# Designing a nanobody against the copper chaperone CopZ

CopZ, here from Bacillaceae, is a small protein that ferries copper inside bacterial cells. The site in question spans a helix, the edge of a neighbouring β-strand and the adjoining loops.

Target sequence: MKETLKVEGMTCSCCVGKVEKSINQLDGVSSIKIDVDHKEVQVSFNKETVSLGQIKEKIEEEGYKVI

Starting nanobody: QVQLVESGGGLVQAGGSLRLSCAVSGRTSSVLEAGWFRQAPGKEREFVAGINLVYDEPYVADSAKGRFTISRDNAKNSVYLQMDSLKPEDTALYYCAASIVFRSYSTLREEDVNYWGQGTQVTVSS

Co-folded model of the target and the binder:
Amino acid sequence: MKETLKVEGMTCSCCVGKVEKSINQLDGVSSIKIDVDHKEVQVSFNKETVSLGQIKEKIEEEGYKVI
Amino acid sequence: QVQLVESGGGLVQAGGSLRLSCAVSGRTSSVLEAGWFRQAPGKEREFVAGINLVYDEPYVADSAKGRFTISRDNAKNSVYLQMDSLKPEDTALYYCAASIVFRSYSTLREEDVNYWGQGTQVTVSS
Repeated sequence: MKETLKVEGMTCSCCVGKVEKSINQLDGVSSIKIDVDHKEVQVSFNKETVSLGQIKEKIEEEGYKVI
Repeated sequence: QVQLVESGGGLVQAGGSLRLSCAVSGRTSSVLEAGWFRQAPGKEREFVAGINLVYDEPYVADSAKGRFTISRDNAKNSVYLQMDSLKPEDTALYYCAASIVFRSYSTLREEDVNYWGQGTQVTVSS
């Protein structure tokens, strides 16, 4: 399953690394694509193992707002 | 916008070395991957080396492995390609490339490149 989230506050490569590492703590995430200029985080994941809600929660725990 | 300016190309004898530089300016914080592509006359542009700026992870094409090293200087917003043991087949126009897209578990793809430099010529004589 592939979903795109709008995420505010990612302004540099350091922010991208924090977000990517946080999402990768979840089992079932197969790939992550992050576009800082368009404020997008696209995730491919196994919906049987992880939910979009858990992914959003990880991003917000790092201090970035998911719209 | 991001601007890329290459330098360091030139003429060198086979077995020699060159160091290419790419100065990155503008919205440099949005650049997540950077690298080098090259195009020899009559051939398609091909990947040479890239560096993931999120994790500082360099990678090189098989044809350059063991000979070329990519690095960056964050303070100078610059990316470097050290080319050693040059061969005549390395003769090409070398382009700096930058991407505002990060992909986990992947290398820089030409389709993801958002910004290109003008290119710097590298000529290796036999």

All structures and outcomes here are computed, and none has been tested in the laboratory. Residues are numbered sequentially along each chain, without an antibody numbering scheme.

At the start, the nanobody's CDR3 runs along the target's strand, with backbone hydrogen bonds from Phe102 and Ser104 to target Ile34 and Ile32. Leu32 of CDR1 and Val54 and Tyr55 of CDR2 meet the helix. Each round changes the template, the best design so far. Changes always refer to the nanobody.

## The ends of the CDR3 strand

What does Leu53Val/Ser104Tyr/Tyr115Asn do to the starting design? Predicted binding is weaker, and the model cannot place the nanobody reliably. Leu53 and Tyr115 only graze the target, whereas Ser104 sits against its Ile32. Tyrosine may be too bulky there, though the uncertain structure cannot confirm it.

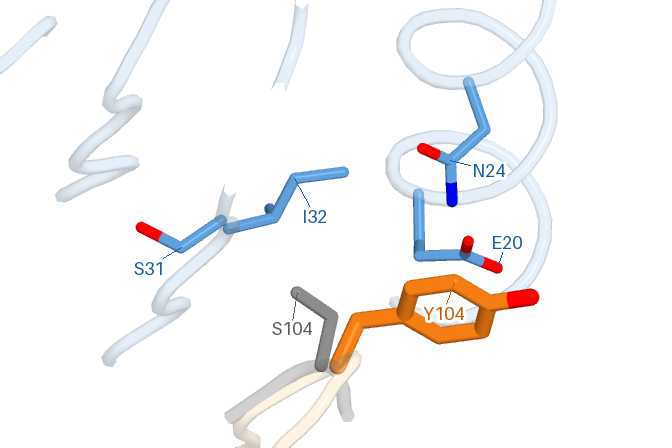
Ser104Tyr near target Glu20, Asn24, Ser31 and Ile32, with the old side chain gray, the new one orange and target residues blue. Here and below, any dashes link polar atoms that lie close in one sampled model; the text counts only contacts that most of the models share.

How does Ile100Lys/Val101Ile fare? It is expected to enhance affinity greatly, and it becomes the template. Ile100 simply rests against target Asp37, while lysine adds a salt bridge to it and a backbone hydrogen bond to target Val36. Nanobody Arg27 gives up its own bridge to Asp37. Ile101, like the valine, lies on target Lys33 and Asp35, and nanobody Ser29 gains a backbone bond to target Ser13. The longer strand pairing and new charge pair plausibly explain the gain, although neither change is tested alone.

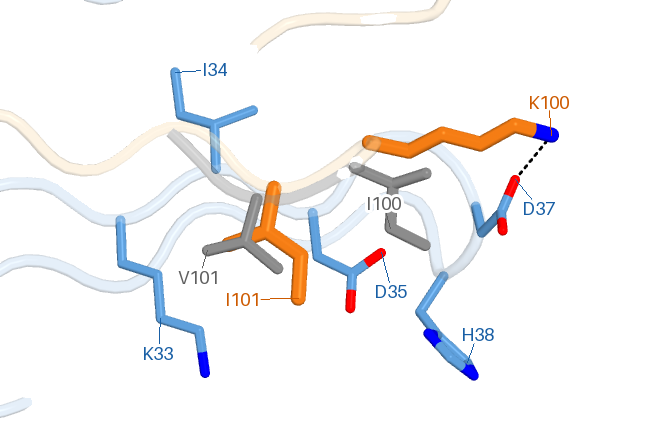
Ile100Lys/Val101Ile beside target Lys33, Ile34, Asp35, Asp37 and His38.

## The helix and its preceding loop

What follows from Ser29Gln/Val54Ile/Phe102Val? This design is expected to be a much weaker binder. Gln29 and Ile54 keep their predecessors' contacts. Val102 keeps the backbone bond but loses the ring's packing on target Val16, Glu20 and Ile34, and nanobody Tyr55 stops packing on Glu20. Valine probably leaves the space between helix and strand underfilled.

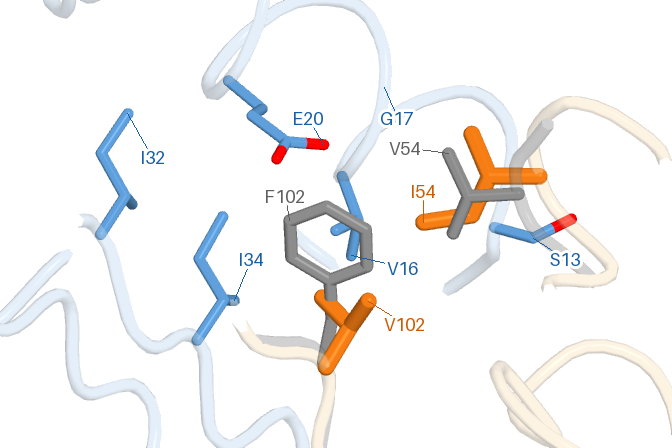
Phe102Val and Val54Ile with target Ser13, Val16, Gly17, Glu20, Ile32 and Ile34.

And Ser29Phe/Leu32Gly/Tyr55Phe? By the model, it is far less likely to bind, and no dependable complex emerges. Glycine removes the leucine side chain that covers target Ser13, Val16 and Val36. Phenylalanine at 55 lacks the hydroxyl with which tyrosine can hydrogen-bond to the helix, where it engages target Gly17 and Glu20. Either loss could matter, as could the bulk added at 29.

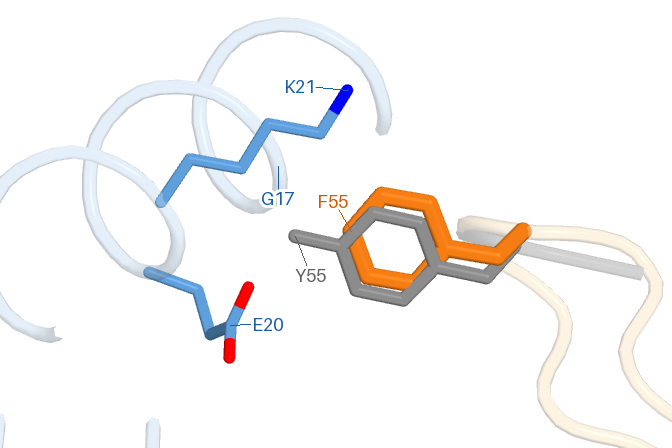
Tyr55Phe facing target Gly17, Glu20 and Lys21.

Where does Ser29Asp/Ser30Gly/Pro58Thr lead? Predicted binding is stronger, and all three changes enter the template. Asp29 loses the backbone bond to target Ser13 and only brushes Thr11, Cys12 and Ser13. Position 30 stays peripheral, 58 stays off the target, and nanobody Phe102 and Tyr105 shed some packing. The contacts do not explain the gain, which might come from loop shape.

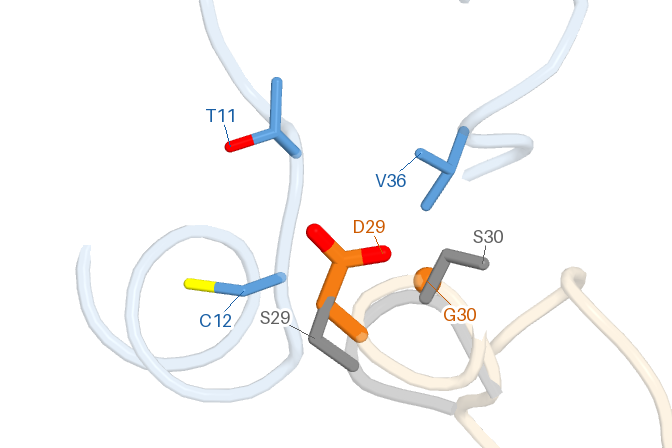
Ser29Asp and Ser30Gly near target Thr11, Cys12 and Val36.

What is the effect of Leu53Gln/Tyr55Glu? It is expected to reduce affinity. Position 53 still just skims target Ser13. Glu55, however, forfeits tyrosine's hydrogen bonds and its packing on target Glu20 and Lys21, and brings a negative charge close to Glu20. Lost contact and repulsion are the likely costs.

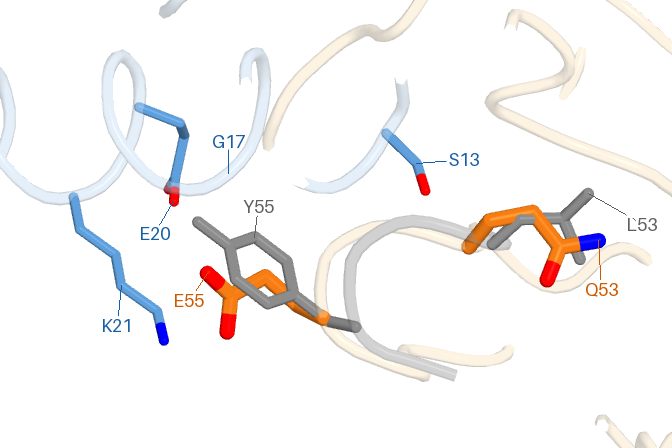
Tyr55Glu and Leu53Gln with target Ser13, Gly17, Glu20 and Lys21.

## The centre of the interface

What happens with Ile101Ala/Phe102Asp/Arg103Gln? The set is predicted to be very damaging, leaving the nanobody's position uncertain. Alanine offers less surface to target Lys33 and Asp35, and aspartate puts a charge where the ring meets target Val16 and Glu20. Glutamine removes the like-charge pairing of Arg103 with target Lys33, but any relief seems to be outweighed.

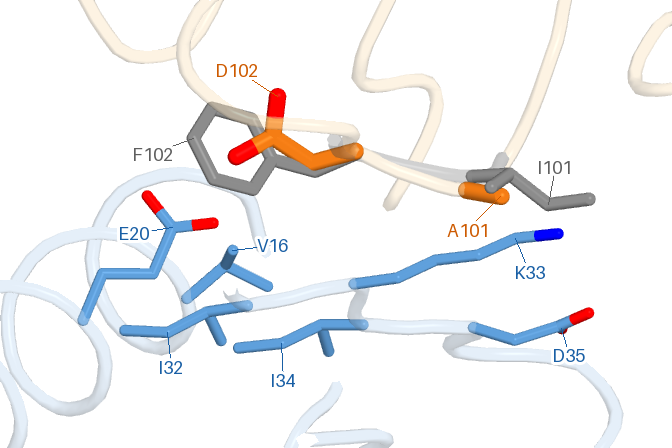
Phe102Asp and Ile101Ala with target Val16, Glu20 and the strand from Ile32 to Asp35.

How does the template respond to Asp29Asn/Val54Asn/Arg103Lys? Predicted binding is much weaker. Asn29 gains a hydrogen bond to the backbone of target Thr11, Asn54 bonds to target Ser13, and Lys103 behaves like the arginine. Yet position 54 no longer packs on target Val16, and nanobody Tyr55 loses its bond to Gly17 and its packing on Glu20. Polar groups must shed water to form such bonds, so the new ones may not repay the lost packing.

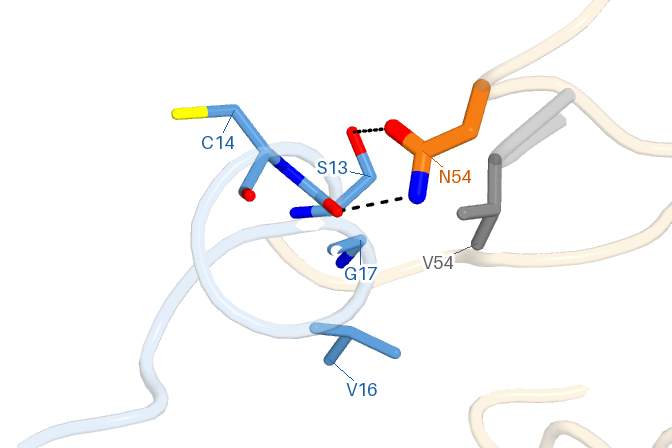
Val54Asn beside target Ser13, Cys14, Val16 and Gly17.

What about Leu53Ile/Ile101Leu/Phe102Val? The result is expected to be a far weaker binder. Contacts at 53 and 101 persist, but Val102 again fails to reach target Val16 and Glu20. Nanobody Tyr55 also loses hold of target Gly17 and Lys21. With different companion changes this time, the repeat suggests that 102 needs more than a small hydrophobic group.

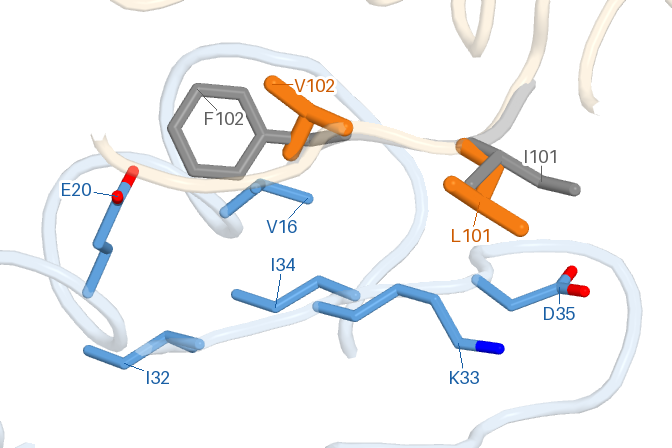
Phe102Val and Ile101Leu with target Val16, Glu20 and the strand from Ile32 to Asp35.

What comes of Leu32Gln/Leu53Tyr? It is expected to reduce affinity sharply. Gln32 touches the same target Ser13, Val16 and Val36 as leucine, and Tyr53 remains marginal, while nanobody Tyr55 loses its bond to target Gly17. A polar amide is probably a poor match for the target's valines, even when it reaches them.

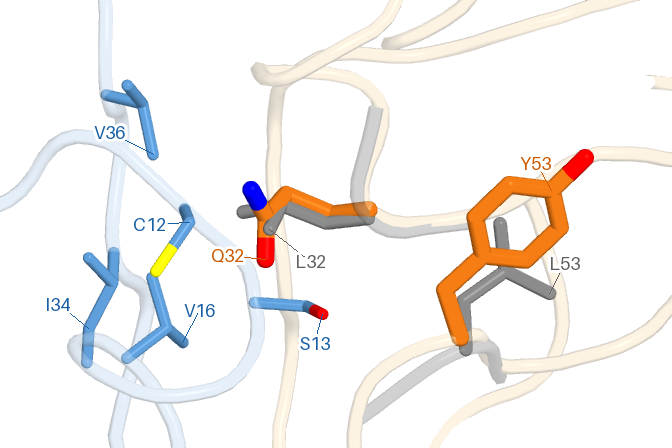
Leu32Gln and Leu53Tyr with target Cys12, Ser13, Val16, Ile34 and Val36.

## Along the strand edge

How does Ile101Leu/Arg103Lys/Ser104Asp compare? The model makes it much less likely to bind. Leu101 and Lys103 still lie against target Lys33. Asp104 retains serine's bonds to target Ile32 and adds packing, but its carboxylate sits near target Glu20. That repulsion may override the preserved bonds.

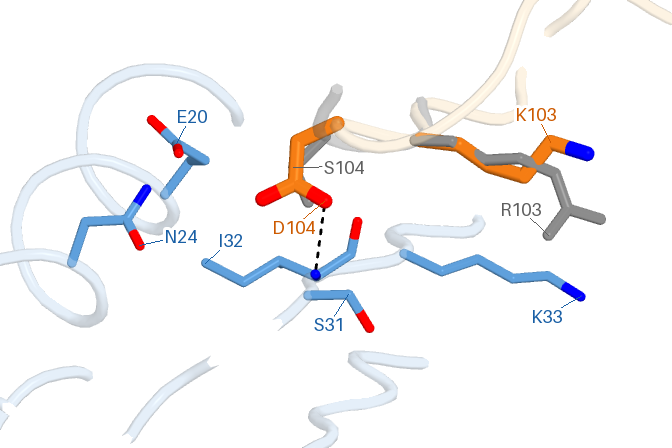
Ser104Asp and Arg103Lys near target Glu20, Asn24, Ser31, Ile32 and Lys33.

What does Asp29Val/Leu53Phe/Ile101Leu bring? Predicted binding is weaker. Positions 29 and 53 remain at the fringe, while Leu101 holds target Asp35 but lets go of Lys33. Isoleucine and valine branch close to the backbone and favor strands, which may suit this position better than leucine does.

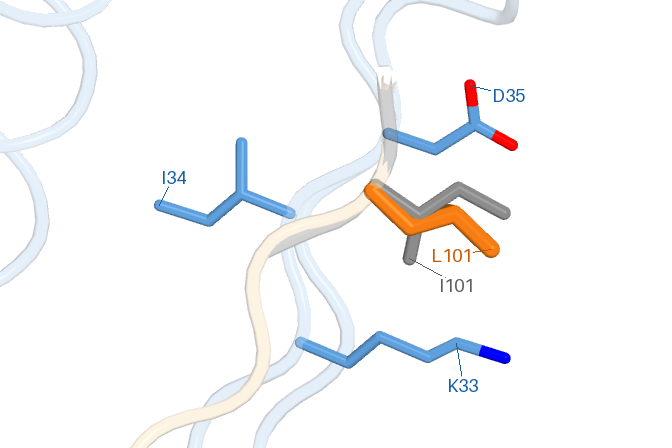
Ile101Leu beside target Lys33, Ile34 and Asp35.

And if the changes are Leu32Ala/Phe102Trp/Tyr105Phe? They are predicted to be highly damaging. Trp102 keeps phenylalanine's contacts and also reaches target Ile32 and Ile34, and position 105 stays peripheral. Ala32, though, loses steady contact with target Ser13, Val16 and Val36. That gap is a likely cause, so tryptophan's own effect remains open.

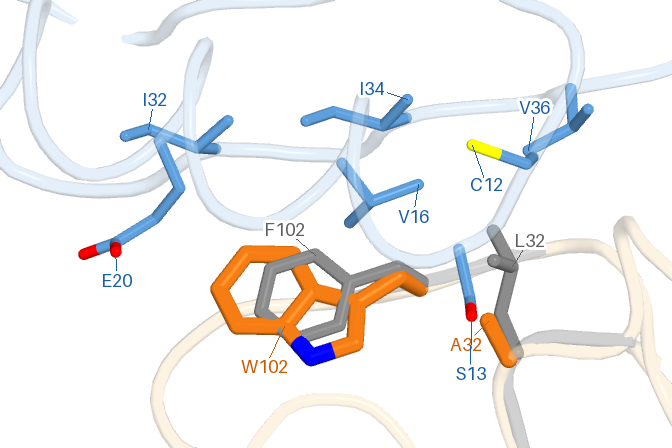
Phe102Trp and Leu32Ala with target Cys12, Ser13, Val16, Glu20, Ile32, Ile34 and Val36.

What becomes of the design with Asp29Ser/Ile101Pro/Ser104Gly? It is expected to be a much weaker binder. Ser29 makes only glancing contact, and Pro101 still rests on target Lys33 and Asp35. But Gly104 detaches from target Ile32, and nanobody Lys100 loses its backbone bond to Val36. Rigid proline and flexible glycine both tend to disrupt strands, and the pairing appears to fray at both ends.

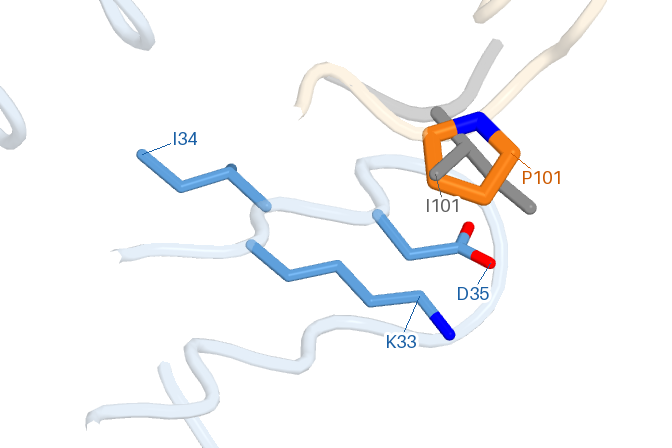
Ile101Pro beside target Lys33, Ile34 and Asp35.

## Around the target's Glu20

How does Val54Thr/Tyr55Leu/Ser104Arg turn out? Predicted binding is far weaker. Arg104 keeps the backbone bond to target Ile32 and forms a salt bridge with Glu20. Meanwhile Thr54 loses target Ser13, and Leu55 hardly reaches Glu20, making none of tyrosine's hydrogen bonds. The bridge apparently cannot offset these losses, or arginine carries a cost of its own.

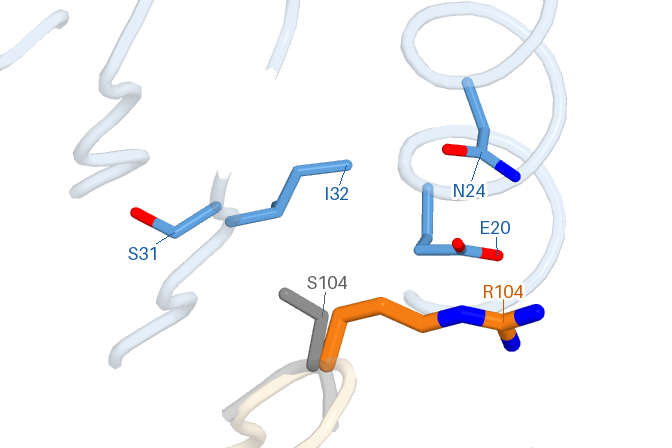
Ser104Arg near target Glu20, Asn24, Ser31 and Ile32.

What results from Ser104Ala/Ser106Glu/Leu108Pro? The set is predicted to be advantageous and becomes the template. Ala104 gives up serine's side-chain bond to target Ile32, keeps the backbone bond and packs on Glu20. Glu106 just grazes target Ser31, and Pro108 stays off the target. Nanobody Tyr105 now packs on and hydrogen-bonds to Glu20, and the Leu53 backbone bonds to target Ser13. The loop may settle more snugly, though no single change can take the credit.

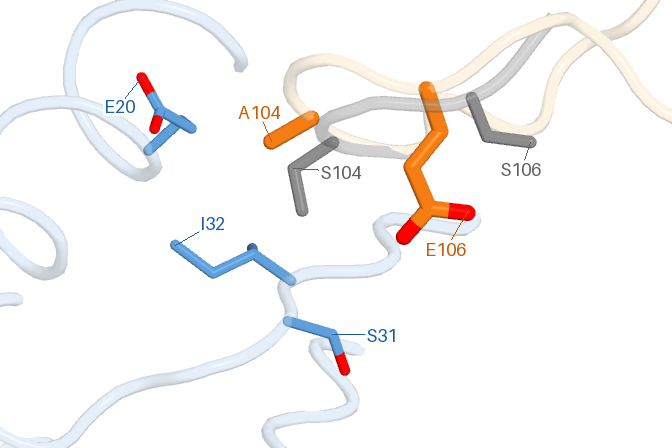
Ser104Ala and Ser106Glu near target Glu20, Ser31 and Ile32.

## What CopZ wants from a binder

The best design carries Ser29Asp/Ser30Gly/Pro58Thr/Ile100Lys/Val101Ile/Ser104Ala/Ser106Glu/Leu108Pro. It is expected to be a much stronger binder than the start, and its interface is modelled with confidence.

Final nanobody: QVQLVESGGGLVQAGGSLRLSCAVSGRTDGVLEAGWFRQAPGKEREFVAGINLVYDETYVADSAKGRFTISRDNAKNSVYLQMDSLKPEDTALYYCAASKIFRAYETPREEDVNYWGQGTQVTVSS

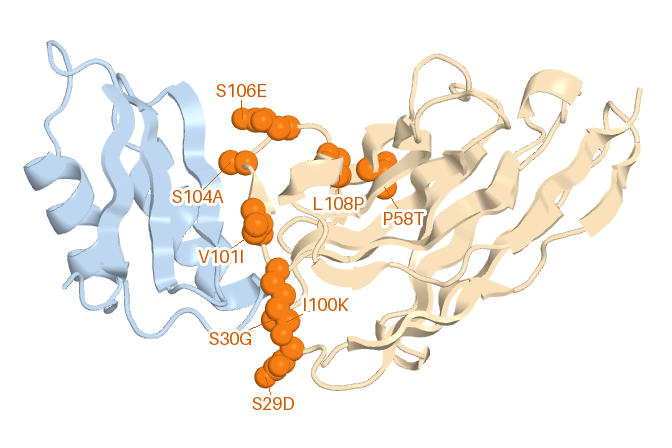
The whole final complex, with the target pale blue, the nanobody pale orange and side chains that differ from the start as orange spheres.

The predictions favor a CDR3 whose backbone at 100, 102 and 104 pairs with target Val36, Ile34 and Ile32. Along it they favor lysine at 100 for target Asp37, isoleucine at 101 over Lys33 and Asp35, and phenylalanine at 102 against Val16 and Glu20. Position 104 does best with a small, uncharged side chain, alanine or serine.

On the helix side, they favor hydrophobic Leu32 and Val54 around target Ser13 and Val16, with Tyr55 and Tyr105 packing on and hydrogen-bonding to target Glu20.

Since changes come in groups, the warnings are inferences. The predictions argue against shrinking 32 or 102, making 32 or 54 polar, replacing Tyr55, placing acids at 55, 102 or 104 near target Glu20, and putting proline or glycine in the paired strand. Extra hydrogen bonds or a salt bridge do not rescue designs that give up this central packing.